Fitting a helical minibinder to a viral gamma-glutamylcyclotransferase

The site on this Betaentomopoxvirus gamma-glutamylcyclotransferase poses a problem of mixed chemistry. Greasy side chains on its strands lie beside charged residues and an asparagine-rich loop, so a partner must cover hydrocarbon while accommodating polar groups that would otherwise bond to water. The binder, 68 residues long, approaches with its second and third helices.

Target sequence: MYKYYFGYGANQNINYLIKRYNNYNFINYKIGIILNYSFKLCYSEIIDSVISTVVRDNNNIIYGVLYEISNEMLHLFDKQEHIDKNVYKRIKLPVIILSEEKIVEAYVYQAINDKDTRMASNFYIYKNIILDAVNNILDYPLWYKKYINYKFQDYYDNSNFYHNNLRT

Starting binder: MEDIEKEKKKLEKQYDKVIEKLKKKGKMTPKAILLIKAVRIVLKTDDEDGKWIELVPDQLKQLLEIIK

Structure prediction before any mutation:
């Protein structure tokens, strides 16, 4: 029995995902969008990492990679996303598959706390995994690629603002 | 059931009017084209509980903001 899973963060990087789980089924992906949500970066104190999330935003959409996964793979993603530690929660959202002109419900991981904007040491590695995917997905329009690149720059700029509390 | 189909037809008419305005103002941007396609897929999809149709009003607002 298979479930739909929507990867909008690091799991958009198919090569990263195949390598991590030694699972070539991830090559059988589709491109989808979720209406009324946007990509957001935040910091998780629980795992001391910059993470990505989706937030309700009626003025935006989010692109991602849609995978059909087994229940066993869903369990591994739950562990990776630290469901038991309340880093992420698993929700269902409608995903539009433009090439097939249809809608499916898919599992999406959403950060429980999305308000913390601290920097973490994983930032550049995390950014590179995501931007490697986003910049090379042909189905993503240029305005979306530019928008995601901007979100990483914006996060860097704003987190450095907190480091400037020291007087000269 | 029939209420959902009535609402779909109402939204389709509103949507066609917004599309005509976008064309006349030369505002058929890549994002506008994407939103138009996405909403048409939603309106064509069988929607037993009316859950998909609720996505449409916010997308019409987005398109109207492009027009100003």
């Amino acid at each position: 029995m298979y479930k739909y899973y929507f990867g909008y963060g690091a799991n958009q990087n198919i090569n990263y995902l195949i390598k991590r789980y030694n699972n070539y089924n991830f090559i059988n992906y589709k491109i989808g969008i979720i209406l009324n949500y946007s990509f957001k970066l935040c910091y998780s104190e629980i795992i001391d990492s910059v993470i990505s999330t989706v937030v309700r935003d009626n003025n935006n959409i989010i692109y991602g990679v849609l995978y059909e996964i087994s229940n066993e793979m869903l369990h591994l993603f739950d562990k990776q996303e630290h469901i038991d530690k309340n880093v992420y929660k698993r929700i269902k959202l409608p995903v539009i598959i433009l090439s097939e002109e249809k809608i499916v419900e898919a599992y999406v991981y959403q950060a429980i706390n999305d308000k913390d904007t601290r920097m973490a040491s994983n930032f550049y590695i995390y950014k590179n995994i995501i931007l490697d995917a986003v910049n090379n997905i042909l189905d993503y329009p240029l305005w979306y690629k530019k928008y995601i690149n901007y979100k990483f720059q914006d996060y860097y700029d704003n987190s450095n603002f907190y480091h400037n509390n020291l007087r000269t | 059931m029939e209420d959902i189909e009535k609402e779909k037809k109402k939204l389709e008419k509103q949507y066609d009017k917004v599309i005509e305005k976008l064309k006349k103002k030369g505002k058929m941007t890549p994002k506008a084209i994407l939103l138009i396609k996405a909403v048409r897929i939603v309106l064509k999809t069988d929607d037993e509980d009316g859950k998909w149709i609720e996505l449409v009003p916010d997308q019409l607002k987005q398109l109207l903001e492009i027009i100003k």

Nothing here has been measured: every structure and outcome is a computed prediction. Each trial makes substitutions in the incumbent, the best binder so far, and is judged against it.

Trial 1. With alanine in place of Val42 and asparagine in place of Asp58, the predicted verdict on binding is favorable. In helix 2, the alanine gives up valine's contact with target Ile103, which binder Ile41 now reaches. In helix 3, the asparagine forfeits a salt bridge to target Arg56 but hydrogen-bonds to target Asn36 and the backbone of target Asn58. A neutral amide both donates and accepts hydrogen bonds, which may suit this loop. Both substitutions are kept, their separate contributions unknown.

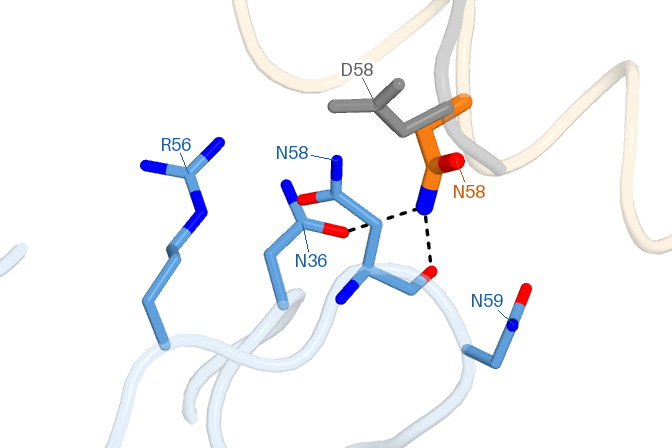
Asparagine in place of Asp58 near target Asn36, Arg56 and Asn58, with the old side chain gray, the new one orange and target residues blue. These views use one predicted model apiece and draw its polar contacts as dashes; some don't hold up in repeat predictions, and the text doesn't count them.

Trial 2. Tyrosine in place of Trp52 and methionine in place of Leu55 give a binder predicted to be tighter than the incumbent. The smaller ring still rests on target Pro94 and Ile103, though it leaves Glu105. Methionine stays against target Leu35, loses Pro94 and adds a backbone hydrogen bond to Asn36. Helix 3 perhaps settles differently, and in helix 2 binder Leu34 now meets target Trp143. The pair is carried forward.

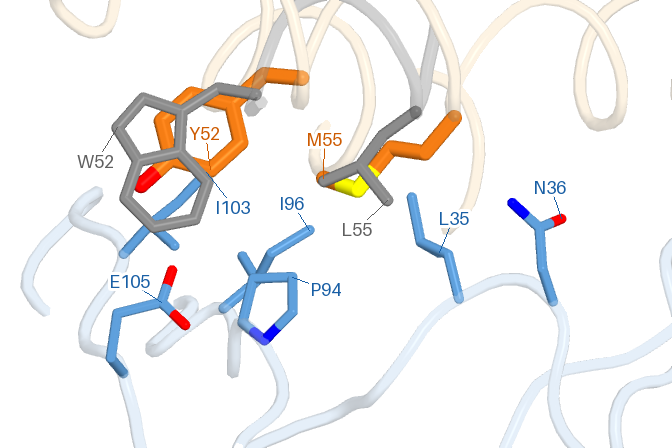
Tyrosine in place of Trp52 and methionine in place of Leu55, with target Leu35, Asn36, Pro94 and Ile103.

Trial 3. The variant with leucine in place of Lys51 and glutamine in place of Asn58 looks, in the model, like a far worse binder. Leucine cannot reproduce the loop lysine's salt bridge to target Glu105. Glutamine still touches target Asn36 and Asn58 but hydrogen-bonds to neither, perhaps because its extra methylene misplaces the amide. Either loss could matter.

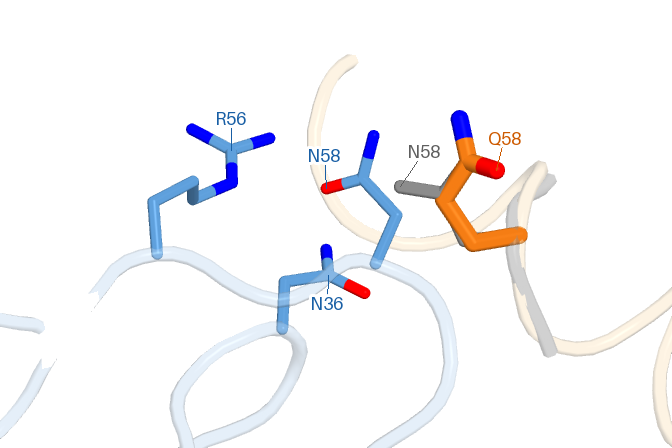
Glutamine in place of Asn58, with target Asn36, Arg56 and Asn58.

Trial 4. Isoleucine in place of Ala38 and threonine in place of Gln59 sharply reduce predicted binding. Isoleucine reaches target Ile33, Leu35 and Ile96, which alanine only grazes, but binder Lys31 and Leu34 come away from target Trp143. Threonine loses glutamine's hydrogen bond to target Asn36. The added bulk at position 38 may wedge helix 2 out of position, so that local packing comes at its neighbors' expense.

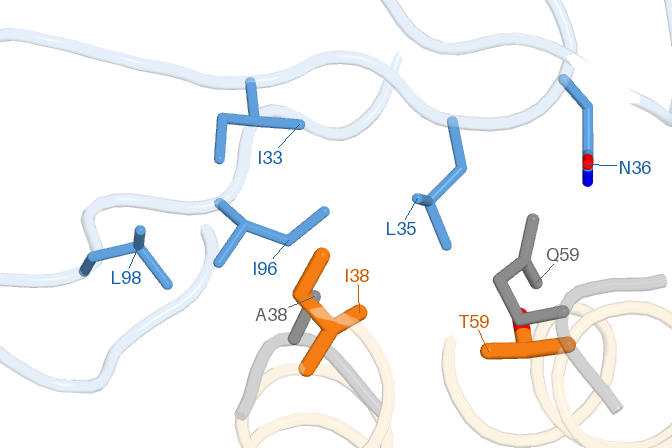
Isoleucine in place of Ala38 and threonine in place of Gln59, with target Ile33, Leu35, Asn36 and Ile96.

Trial 5. Once threonine is in place of Ile41 and glutamine in place of Asn58, expected affinity is much lower. Threonine retains most of isoleucine's neighbors but loses target Leu98, and it brings a hydroxyl to a largely greasy patch. Glutamine again lacks asparagine's hydrogen bonds, and helix 2 loses touch with target Trp143. The blame cannot be divided.

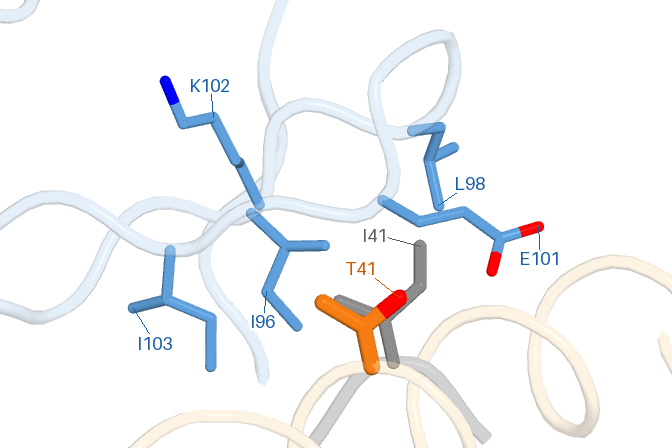
Threonine in place of Ile41, with target Ile96, Leu98, Glu101 and Ile103.

Trial 6. The variant with arginine in place of Lys44 and tyrosine in place of Gln62 is predicted to bind less tightly than the incumbent. Arginine preserves the charge but not the salt bridge to target Glu101. Tyrosine finds no lasting partner, whereas glutamine hydrogen-bonds to the backbone of target Asn58 and lies against Asn59.

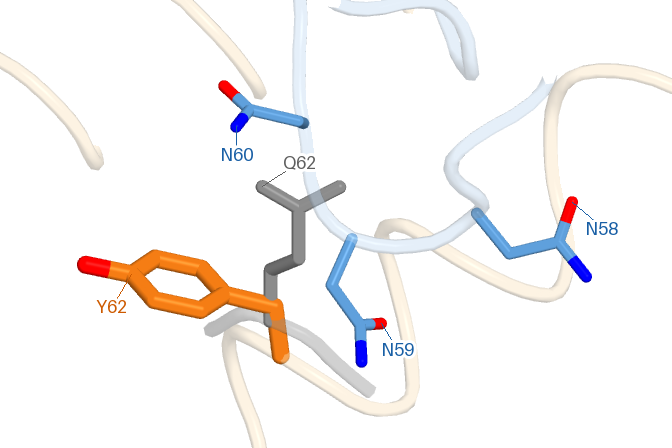
Tyrosine in place of Gln62, with target Asn58, Asn59 and Asn60.

Trial 7. For valine in place of Lys31 and threonine in place of Asn58, the computed verdict is strongly unfavorable. Valine, like lysine, leans on target Trp143. Threonine touches target Asn36 and Asn58 without hydrogen-bonding to them. Those missing bonds are the clearest change, although valine and threonine are both β-branched and may also sit poorly in helices.

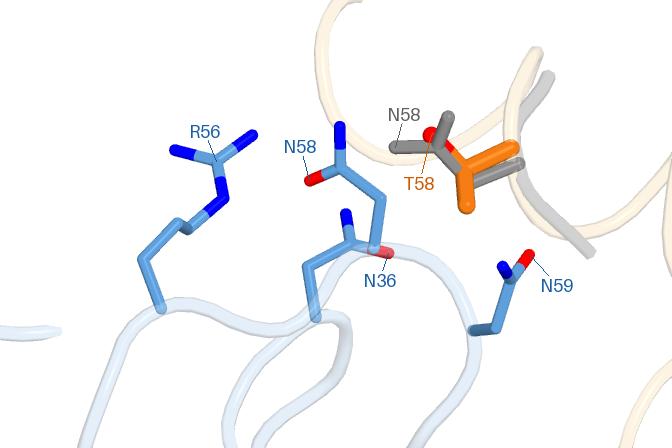
Threonine in place of Asn58, with target Asn36, Arg56, Asn58 and Asn59.

Trial 8. Tyrosine in place of Lys31 together with tyrosine in place of Ile41 yields a far looser binder in the prediction. The model cannot place this variant on the target with confidence, so its contacts cannot be read. Isoleucine nestles among target Ile96, Leu98, Glu101 and Lys102, where a rigid ring may not fit, but the ring replacing lysine beside target Trp143 could also be responsible.

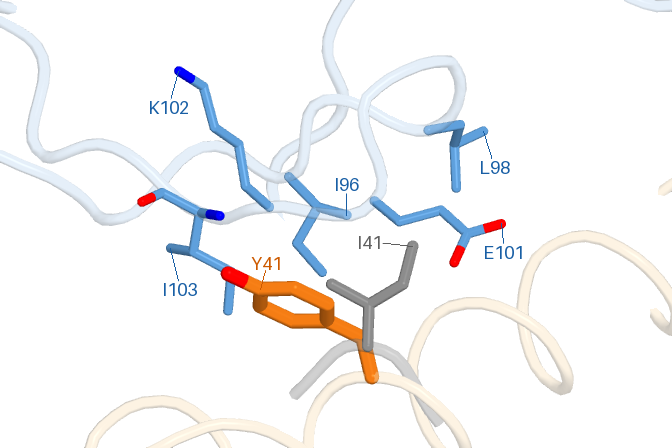
Tyrosine in place of Ile41, laid onto the incumbent's pose, with target Ile96, Leu98, Glu101 and Lys102.

Trial 9. With serine in place of Gln59 and serine in place of Gln62, the design looks like a worse binder by computation. Both serines fall short of the target, forfeiting the glutamines' hydrogen bonds to its Asn36 and the backbone of its Asn58. Binder Asn58 also lets go of target Asn36. Polarity without reach seems of little use here.

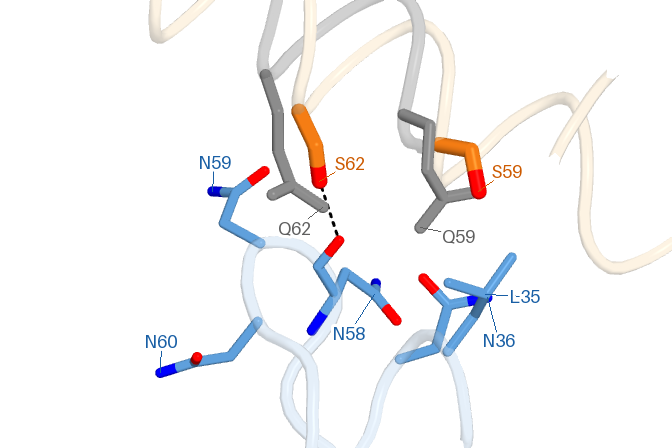
Serines in place of Gln59 and Gln62, with target Leu35, Asn36, Asn58 and Asn59.

Trial 10. What tyrosine in place of Ala42 and threonine in place of Asn58 do is greatly weaken modelled binding. The ring spreads over target Leu35, Ile96 and Ile103, but binder Ile41 loses target Ile96 and helix 2 parts from target Trp143. Crowding is plausible, although threonine, again without asparagine's hydrogen bonds, could account for the result alone.

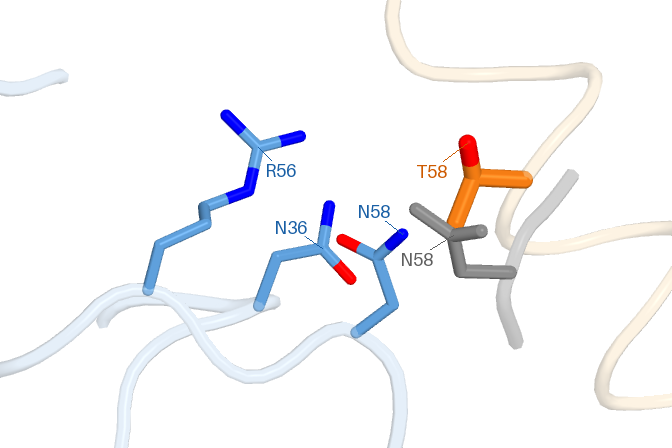
Threonine in place of Asn58, with target Asn36, Arg56 and Asn58.

Trial 11. Once aspartate is in place of Leu34 and threonine in place of Gln59, predicted affinity is higher. Aspartate gives up packing on target Tyr63 and Trp143, accepts a hydrogen bond from that tyrosine and stays against Leu98. Nearby, binder Leu35 meets target Ile61, and binder Ala38 closes on target Leu35 and Ile96. Threonine scarcely reaches the target, and several hydrogen bonds to target Asn36 disappear. Since it also features in the much poorer variant of trial 4, aspartate is the likelier source of the gain, though neither is tested alone. Both enter the incumbent.

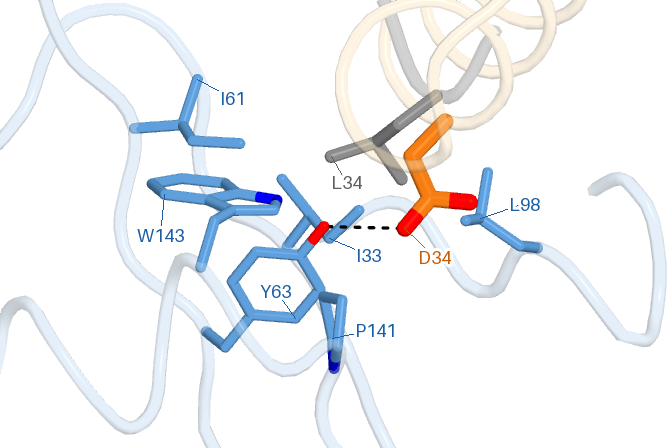
Aspartate in place of Leu34, with target Ile61, Tyr63, Leu98 and Trp143.

Trial 12. The variant carrying valine in place of Thr45 and tyrosine in place of Gln62 is expected to hold the target less tightly. Valine, similar in shape to threonine, keeps the loop's contact with target Ile103. In this incumbent, Gln62 hydrogen-bonds to the backbone at target Asn58 and Asn60, while tyrosine merely rests on Asn59. That loss is the likelier cause.

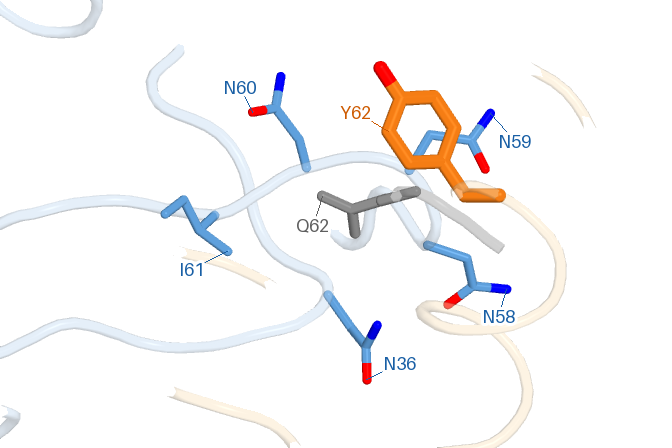
Tyrosine in place of Gln62, with target Asn58, Asn59 and Asn60.

Trial 13. For arginine in place of Leu35 and isoleucine in place of Met55, the modelled verdict is unfavorable. Arginine trades packing on target Ile61 for a hydrogen bond to the backbone of target Asn58, and binder Gln62 loses its own bonds to that loop, suggesting competition. Isoleucine keeps target Leu35 but misses Pro94, which methionine reaches in this incumbent.

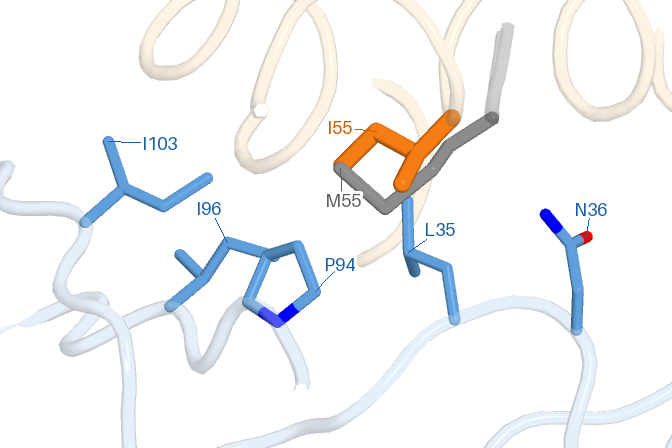
Isoleucine in place of Met55, with target Leu35, Asn36 and Pro94.

Trial 14. Asparagine in place of Ala42 and tryptophan in place of Tyr52 produce a much looser predicted binder. Tryptophan covers target Pro94 and Ile103 but lacks the hydrogen bond that tyrosine now makes to Glu105. Asparagine presses a polar amide against target Ile103, probably shedding water without compensation. The result agrees with trial 2 on tyrosine, without isolating it.

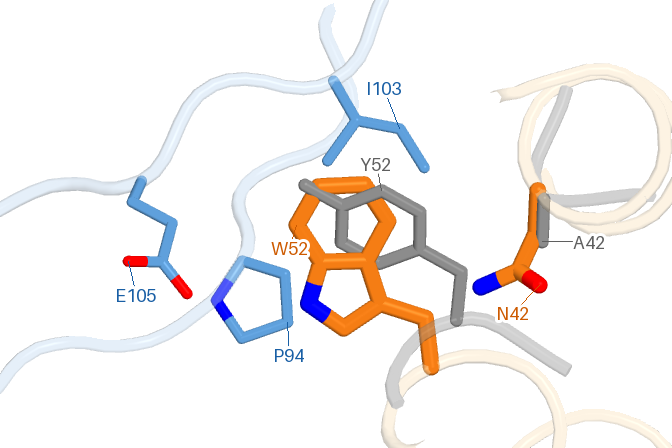
Asparagine in place of Ala42 and tryptophan in place of Tyr52, with target Pro94, Ile103 and Glu105.

Trial 15. The design with serine in place of Met1 and tyrosine in place of Gln62 looks worse than the incumbent in the prediction. Neither residue at position 1 has steady contact with the target, so this comes close to testing position 62 alone. The lost hydrogen bonds to the backbone of target Asn58 and Asn60 probably explain the decline.

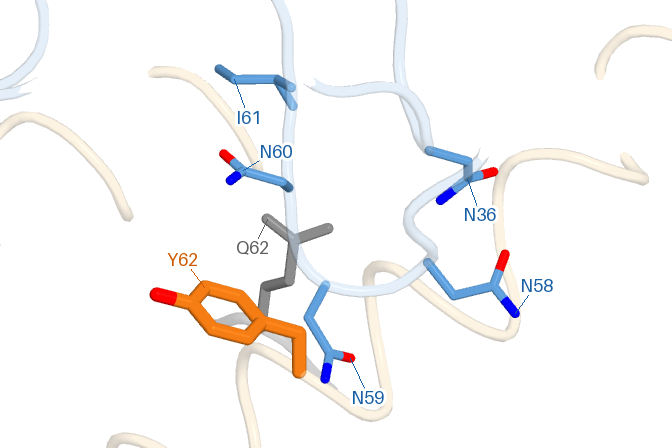
Tyrosine in place of Gln62, with target Asn36, Asn58, Asn59 and Asn60.

Trial 16. Valine in place of Ile41 and tyrosine in place of Gln62 reduce computed binding. Valine, a carbon shorter, loses target Leu98 but keeps Ile96, Glu101, Lys102 and Ile103. Tyrosine again makes no bonds to the target's loop. Because it accompanies a similar decline in trial 15, valine's own cost is uncertain.

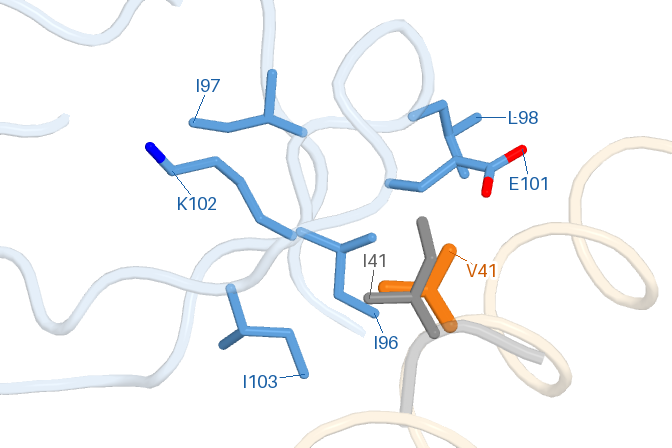
Valine in place of Ile41, with target Ile96, Leu98, Glu101 and Ile103.

Trial 17. With lysine in place of Glu54 and glutamate in place of Gln62, expected affinity is far lower. Position 54 hardly engages the target with either charge. Glutamate matches glutamine in size but cannot donate hydrogen bonds to backbone carbonyls, and it only brushes target Asn59 and Asn60. This suggests that the amide itself matters, though the charge reversal at 54 may contribute.

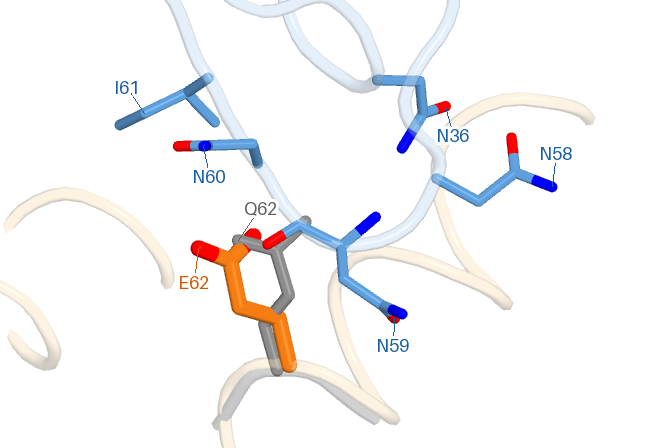
Glutamate in place of Gln62, with target Asn58, Asn59 and Asn60.

The best design is the incumbent from trial 11, which carries Asp34, Ala42, Tyr52, Met55, Asn58 and Thr59. It is predicted to bind far better than the starting design, with a confidently modelled interface.

Final binder: MEDIEKEKKKLEKQYDKVIEKLKKKGKMTPKAIDLIKAVRIALKTDDEDGKYIEMVPNTLKQLLEIIK

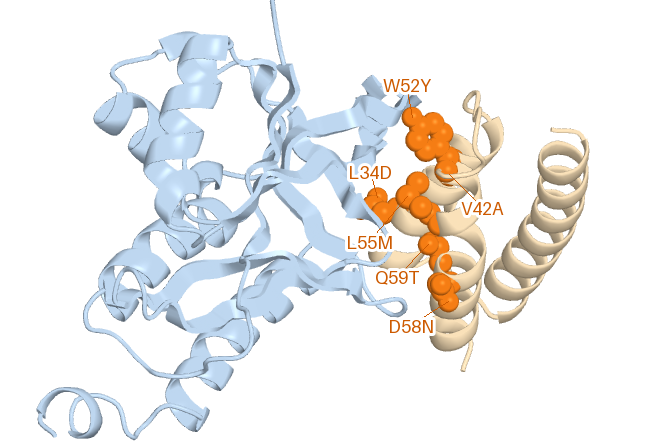
The final complex, with the target pale blue, the binder pale orange and side chains that differ from the start as orange spheres.

The predictions favor modest hydrocarbon over the target's greasy center and well-placed polar groups around it, though paired substitutions leave most individual preferences as inferences. At the center, binder Ile41 covers target Ile96, Leu98 and Ile103, flanked by small alanines at 38 and 42. Binder Met55 lies on target Leu35 and Pro94, and binder Leu35 on target Ile61.

Around the rim, the favored pairings are binder Asp34 with target Tyr63, and binder Lys51 and Tyr52 with target Glu105. The asparagine-rich loop appears to want neutral amides of particular lengths: asparagine at binder position 58 and, most clearly, glutamine at 62. Glutamine at 59 is dispensable, at least alongside Asp34.

The predictions discourage larger side chains at binder positions 38 and 42, a ring or hydroxyl at 41, glutamine or threonine at 58, and tyrosine, serine or glutamate at 62.